# Mutations in a minibinder against a TNase-like protein

The target was a TNase-like domain-containing protein from Gammaproteobacteria.

Target sequence: MLKKILTTTLLYFVFNAPIMAETFYGKVVRVSDGDTIKVLTDASCTGTYQCTDGKKEHRIRLAEIDTPESKQPWGKKAKQALLSIVGGKVVRVEQTDVDRYGRIVGHIYVDDLWVNGQLVKTGNAWVYRRYAKSTELFSYEQEAKQNGVGLWALPEAERIPPWEWRRKK

Starting binder sequence: QESPARRRTRRLYRRLRRELEARGDEELVARFDELMSNYLSMMAFEDEHGEDPEDPENRFDLEDFVRLN

Folding the sequences together gives this model.
């Protein structure tokens, strides 16, 4: 009885261990659009499998935000904003998930600057309501709207959420 | 060594920078300089590691910056 309970408890404990958030550093080597980057880490790898010069590549999708698509109004400006903040720099990545495309979903930082938040604050990103958990993002988005900054300076008809833009395609 | 693509980008940067300077908007010039420093740093990495600088996914359109701002 006790040995069964102990074994079952241990199995359940290990089997149900919380997903631990991972924090790592990587050099930004590509900015694909306003919410997607590629970084290189010191984790070794070989061959062509997600490798560059023997270092592991990771595609990072910025958590909790959604930037205009490349052909959508403000899409090119959102990409420029992200490039200006992170391009060629070492970022700290706080991973929260991996999506079905194999991208790391995470919050990224340059020094103490929270890049996800900065993009919302400057009107370069929408808060992605479906996944957003950070209450600060809603506050930043509201302030950006009130002050008419970034994409919020566009004519109202052009302020289309990226998830709605993608549905019309 | 600096690739032909990075050299062309640096020349285009200098030319477009003069256009922005002529507008008299010092903040916009500073933003362009910051963005270009980052982009050229990424191009330097590409040159060092043999990446294809003509790959469209590795490109940034400098003229779009000038046009959109």
């Amino acid at each position: 009885m006790l040995k069964k309970i102990l074994t079952t408890t241990l199995l359940y404990f290990v089997f149900n261990a919380p997903i631990m958030a991972e924090t790592f550093y990587g050099k930004v080597v590509r900015v694909s659009d306003g919410d997607t980057i590629k970084v290189l880490t010191d984790a070794s790898c070989t061959g062509t499998y997600q490798c560059t010069d023997g270092k592991k590549e990771h595609r990072i999708r910025l958590a909790e935000i959604d930037t205009p698509e490349s052909k959508q109004p403000w899409g090119k400006k959102a990409k420029q904003a992200l490039l200006s903040i992170v391009g060629g720099k070492v970022v700290r990545v706080e991973q929260t998930d991996v999506d079905r495309y194999g991208r790391i979903v995470g919050h990224i930082y340059v020094d103490d600057l929270w890049v996800n938040g900065q993009l919302v604050k400057t009107g370069n990103a929408w808060v992605y309501r479906r996944y957003a958990k950070s209450t600060e993002l809603f506050s930043y988005e509201q302030e950006a709207k009130q002050n008419g900054v970034g994409l919020w300076a566009l004519p109202e008809a052009e302020r289309i959420p990226p998830w709605e833009w993608r549905r019309k395609k | 060594q600096e690739s032909p693509a990075r050299r062309r980008t640096r020349r285009l940067y200098r030319r477009l920078r003069r256009e922005l300077e002529a507008r008299g908007d010092e903040e916009l010039v500073a933003r362009f300089d910051e963005l270009m420093s980052n982009y050229l740093s990424m191009m330097a990495f590409e040159d060092e590691h043999g990446e294809d600088p003509e790959d469209p996914e590795n490109r940034f359109d400098l003229e779009d910056f000038v046009r959109l701002n």

All structures and binding outcomes described here were computed, and none was measured.

Round 1 tested D52P in a binder loop, where the aspartate had no steady contact with the target. According to the structural model, D52P greatly decreased binding relative to the starting design. The variant could not be placed reliably on the target, and no lost contact explained why.

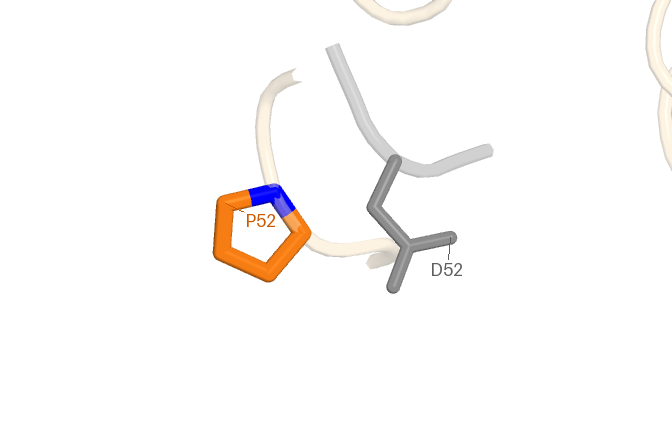
D52P, with the old side chain in gray and the new one in orange; target residues, blue in the close-ups, are too distant to appear here. In every panel, a dashed line is a polar contact in that particular model; the text goes by what most predictions agree on, which may be fewer bonds.

Round 2 applied N58V+R59K to the same loop. N58 had hydrogen-bonded to target R30, while R59 grazed target K79. In this variant, predicted binding was weaker than in the starting design, and the pose was uncertain. Valine cannot form the amide's hydrogen bond, a plausible cost, although the mutations were not separated.

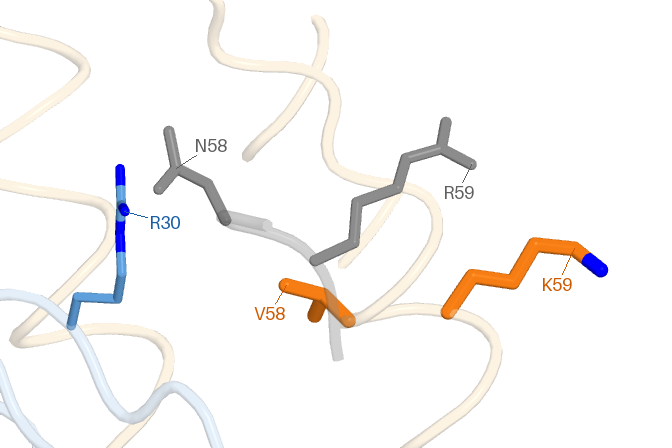
N58V+R59K beside target R30.

Round 3 tested H49N+N69Q. H49, in the binder's second helix, had packed against and hydrogen-bonded to target D53; N69 only brushed target K77 and Q80. The variant showed a large loss of predicted affinity and had no dependable pose. The shorter asparagine may have failed to reach D53.

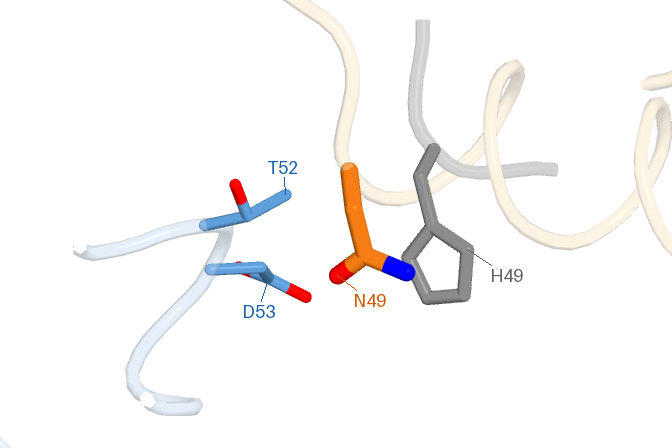
H49N with target T52 and D53.

Round 4 introduced E46R in the second helix, where glutamate lightly touched target V29. The predicted effect on binding was favorable, and the variant became the current lead. R46 hydrogen-bonded to the backbone of V29, probably because arginine offers the reach and donor groups that glutamate lacks. Binder M42 and E57 gained packing against target V28 and R30, respectively, although H49 lost its hydrogen bond to target D53.

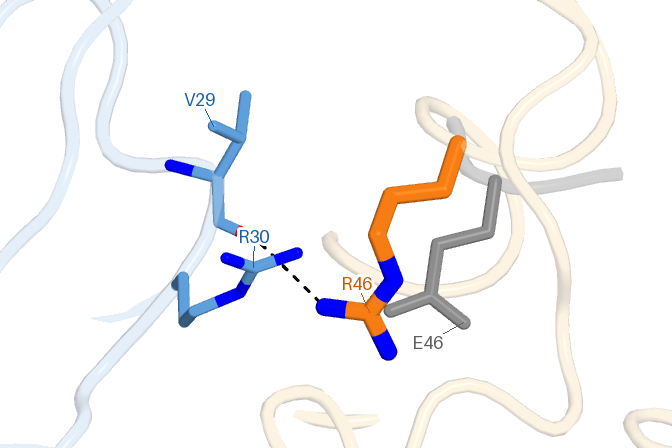
E46R with target V29 and R30.

Round 5 added the loop mutations E51I+F60Y. E51 had sat near the like-charged target E57, and F60 had rested on target Q80 and L83. In the model, the pair sharply decreased binding compared with the current lead. No reliable pose emerged. The tyrosine hydroxyl may have fitted poorly at the packing site, but its effect was not isolated.

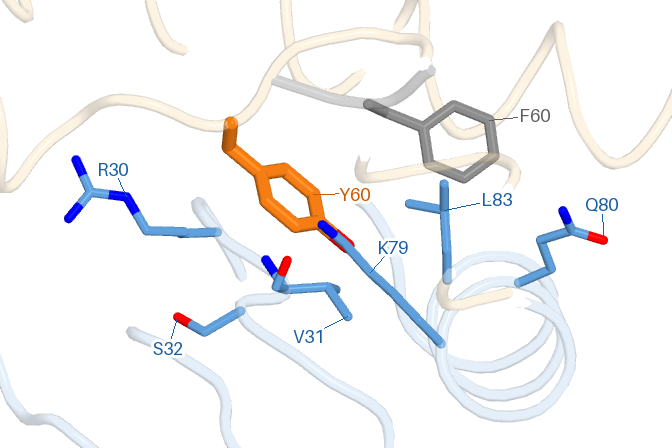
F60Y among target residues including K79, Q80 and L83.

Round 6 tested F45Y+R59E. F45, in the second helix, had packed against target K27, V29 and L40, and the backbone of R59 had hydrogen-bonded to target K79. Modelled binding was far weaker than in the current lead, with no clear placement. Adding a hydroxyl to a largely nonpolar contact was one possible cause, and reversing the loop residue's charge another.

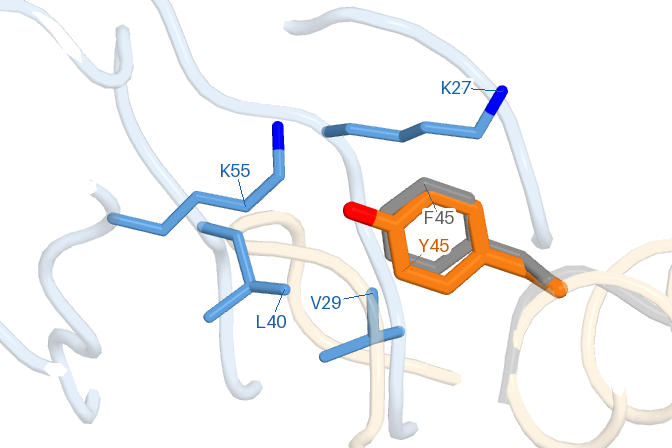
F45Y with target K27, V29, L40 and K55.

Round 7 combined M42L+D52P. M42, in the second helix, had lain against target V28, V29, R30, L83, G87 and G88, whereas D52 had no lasting partner. Predicted affinity fell steeply, and the pose was unresolved. Branched leucine may not have fitted where flexible methionine did, but D52P, already damaging in round 1, could have been responsible.

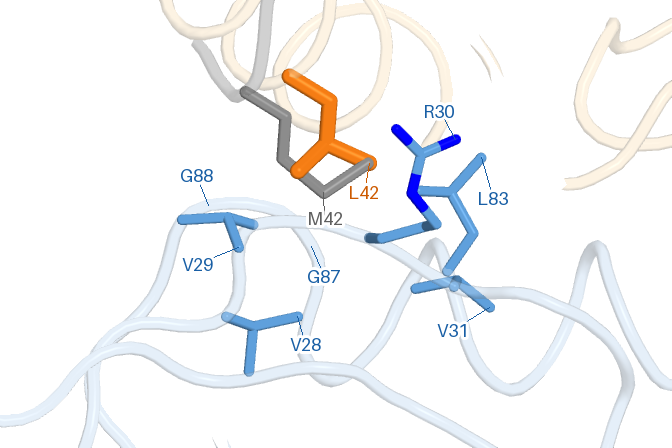
M42L among target residues including V28, V29, L83 and G87.

Round 8 made the single mutation F45D, replacing the ring that lay on target K27, V29 and L40. The computed effect was severely detrimental. The model found no convincing complex, probably because a short, charged side chain could not cover the hydrophobic V29 and L40.

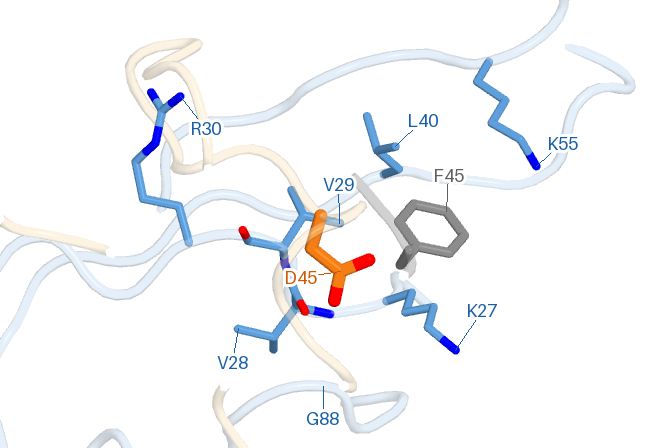
F45D among target residues including K27, V29 and L40.

Round 9 tested N38H+M42L. N38 had hydrogen-bonded to the backbone of target L83 and S84 and touched G87, while M42 spanned the target surface from V29 to L83. According to the model, the pair greatly decreased binding and left the pose uncertain. Histidine may have spoiled the hydrogen-bond geometry, or leucine the packing.

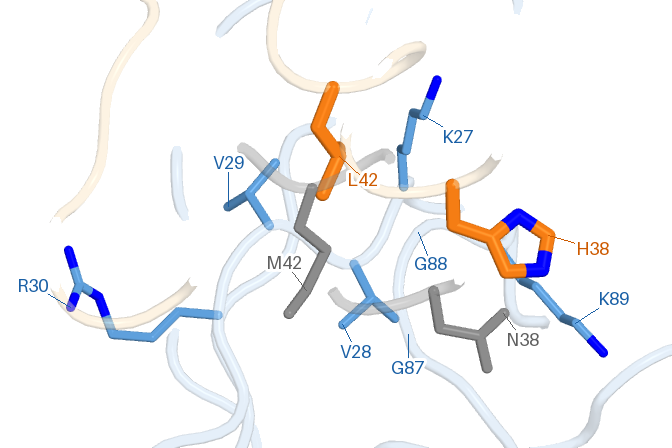
N38H+M42L near target residues including V29, G87 and G88.

Round 10 tested R59Q+L68W. R59 had made a backbone hydrogen bond to target K79; L68, in the third helix, had made one to target K77 and packed against K76. Predicted binding was weaker than in the current lead. W68 still lay against K76, but Q59 only grazed K79 and both hydrogen bonds were gone. The new side chains may have shifted the binder's backbone.

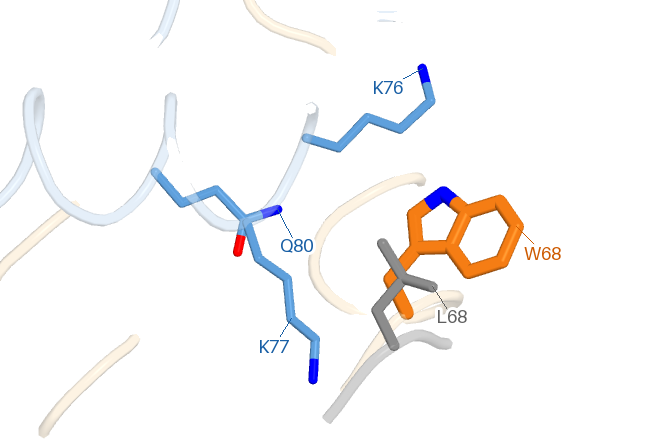
L68W with target K76, K77 and Q80.

Round 11 tested M42S+N58E, replacing the methionine that bridged target V29 and L83 and the asparagine that bonded to target R30. The variant suffered a large loss of predicted affinity and could not be positioned with confidence. Serine was probably too small and polar to replace methionine's packing, although N58E may have contributed.

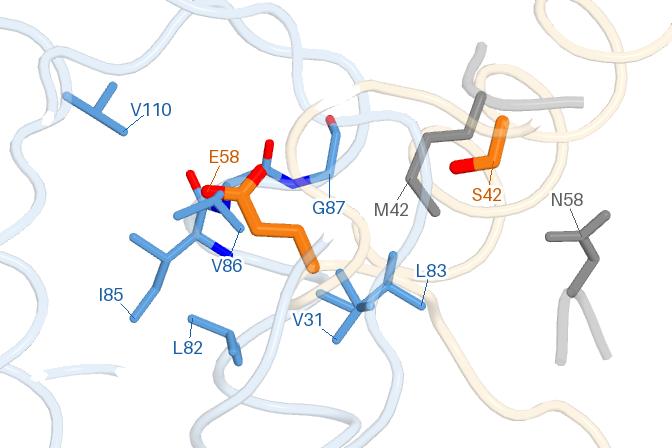
M42S+N58E with target residues including V31, L83 and G87.

Round 12 paired E51I+D52P. E51 had lain close to the negative charge of target E57, and D52 had made no steady contact. The predicted effect was strongly favorable, and both mutations joined E46R in the current lead. I51 packed against target V29 and T52, and the backbone of P52 hydrogen-bonded to target R30. Binder H49 regained its bond to target D53, and N58 gained a backbone bond to target K79. Against this, binder D55 and E57 lost salt bridges to target R30, and binder R46 came near that like charge.

Isoleucine plausibly exchanged repulsion for nonpolar packing while proline held the loop in a suitable shape. Each mutation had appeared in much poorer variants, which suggested that they depended on each other, though neither was tested alone on the E46R background.

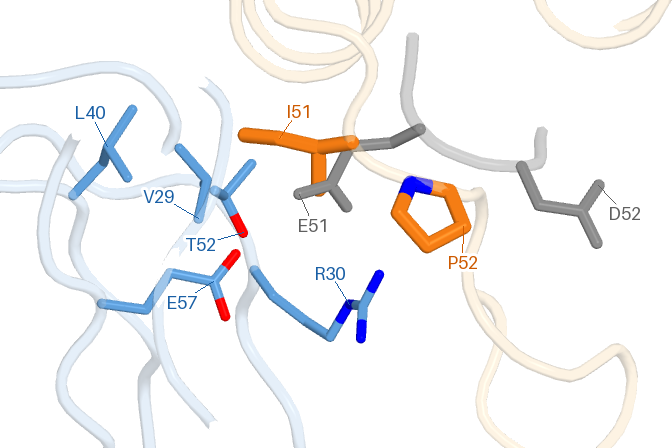
E51I+D52P with target V29, R30, L40, T52 and E57.

Round 13 placed L35P+S41A in the second helix. L35 had packed against target Q80 and L83, and S41 had skimmed target G88. In the model, the pair greatly decreased binding. P35 retained only the L83 contact, and A41 had no steady partner. Besides reducing packing, proline probably distorted the helix.

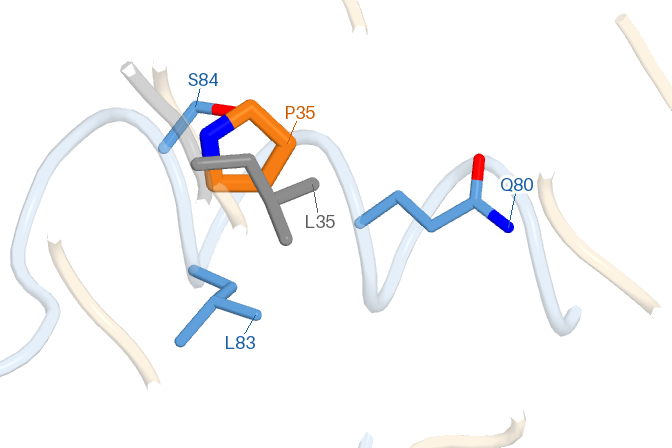
L35P with target Q80, L83 and S84.

Round 14 tested E34Q, at a second-helix position in marginal contact with target S84. Predicted binding was about as strong as in the current lead, and the mutation was not kept. Q34 made no steady contact, suggesting that the charge here mattered little.

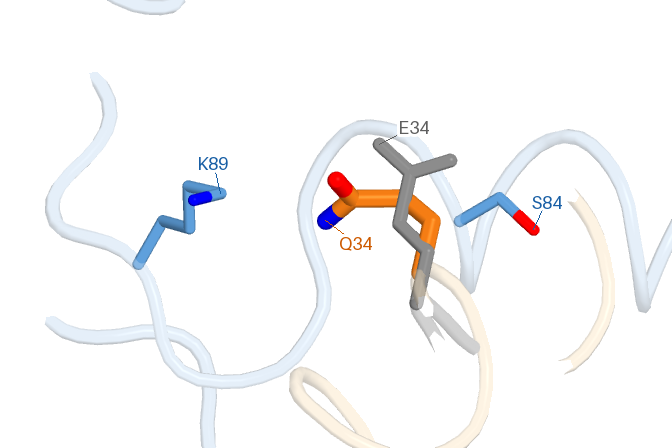
E34Q with target S84 and K89.

Round 15 tested E54V in the loop, where glutamate had lain against target R30. The variant lost predicted affinity. V54 scarcely reached R30, and the backbone hydrogen bonds from P52 and N58 to the target disappeared, although binder D61 gained a salt bridge to target K79. The long, acidic side chain may have helped to hold R30 against the loop.

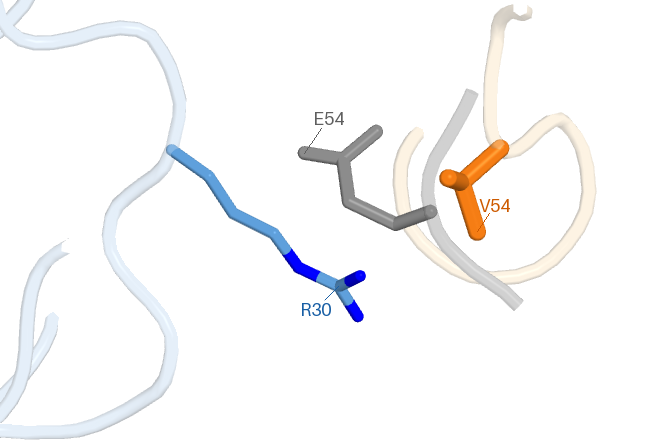
E54V beside target R30.

Round 16 tested L35S, replacing the leucine that rested on target Q80 and L83. The computed effect was detrimental. S35 made only glancing contact with target Q80, L83 and S84, consistent with a need for nonpolar bulk at this position.

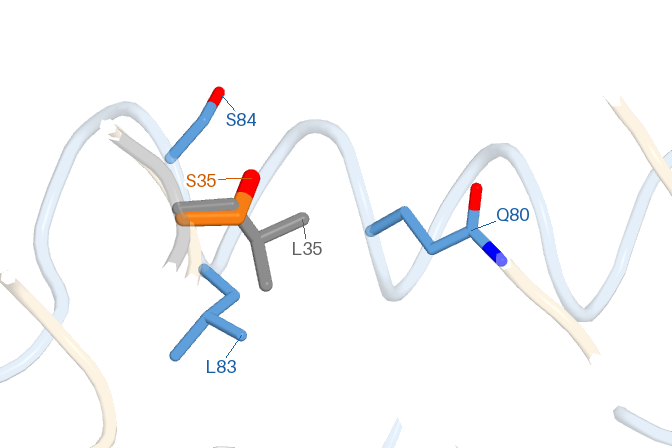
L35S with target Q80, L83 and S84.

Round 17 combined E34Q+L62P. E34 had brushed target S84, and L62, in the third helix, had no steady target contact. According to the model, the pair increased binding, and it was carried into the current lead. Q34 still only brushed S84, and P62 found no steady partner. Binder L35 gained packing against S84, while N69 lost a hydrogen bond to target Q80. Since E34Q alone was neutral, L62P or the combination was implicated, but the contacts did not clearly explain the gain.

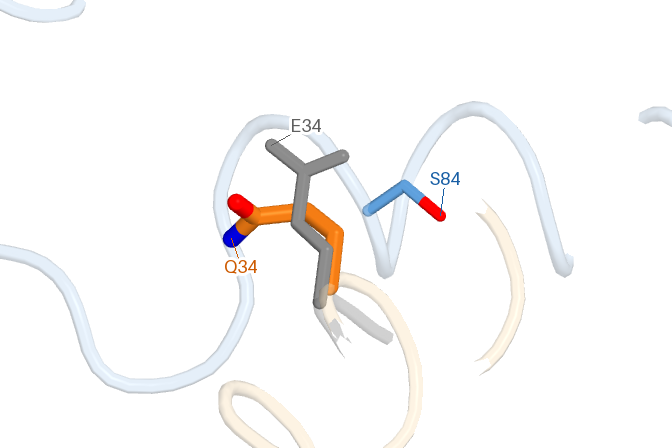
E34Q beside target S84.

Round 18 tested E54N+F60I. E54 had packed against target R30, and F60 against target Q80 and L83. Modelled binding was weaker than in the current lead. N54 lost hold of R30, and I60 contacted target K79 and L83 but no longer Q80. Binder E57 and R59 gained backbone bonds to K79, while H49 lost its bond to target D53 and R46 its packing against target V29. Either shorter side chain may have altered how the loop sat.

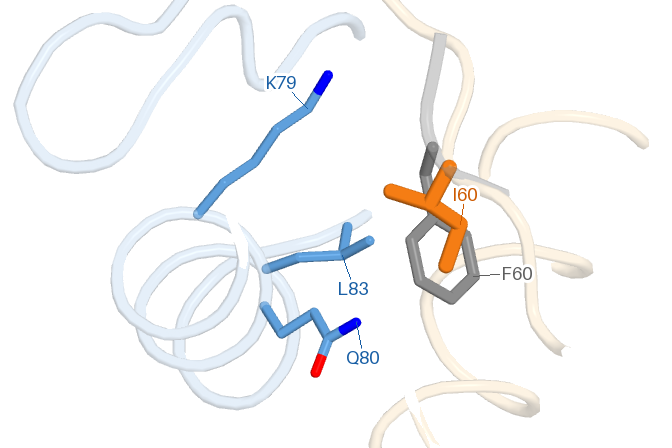
F60I with target K79, Q80 and L83.

The best design overall was that of round 17, which carried E34Q+E46R+E51I+D52P+L62P and was predicted to bind far better than the starting design.

Final binder sequence: QESPARRRTRRLYRRLRRELEARGDEELVARFDQLMSNYLSMMAFRDEHGIPPEDPENRFDPEDFVRLN

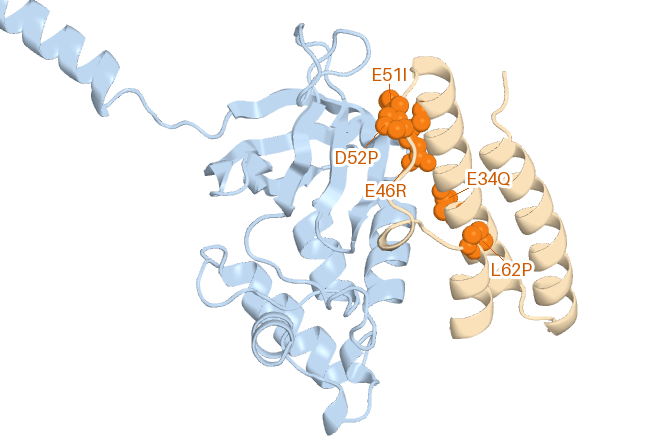
The final complex, with the target in pale blue, the binder in pale orange and the side chains that differ from the start as orange spheres.

The predictions favored a binder that covered target V29, L40 and L83 with nonpolar side chains: leucine at binder position 35, methionine at 42 and phenylalanine at 45 and 60, with Y39 alongside. Single mutations supported this at 35 and 45, whereas the evidence at 42 and 60 came only from pairs. Around this core, the favored design hydrogen-bonded to the target backbone through N38 and R46, and to target D53 through H49. Its loop combined I51 with P52 and kept glutamate at 54 beside target R30, while D64 and L68 engaged the target's K76 and K77 region.

The predictions disfavored small polar or charged replacements at binder positions 35 and 45, valine at 54, and D52P without E51I. Variants with tyrosine at 45 or 60, or tryptophan at 68, also fared poorly, though always alongside another mutation. Proline depended on its setting: it appeared in the best design at 52 and 62, but in a much poorer variant at 35, within the main binding helix.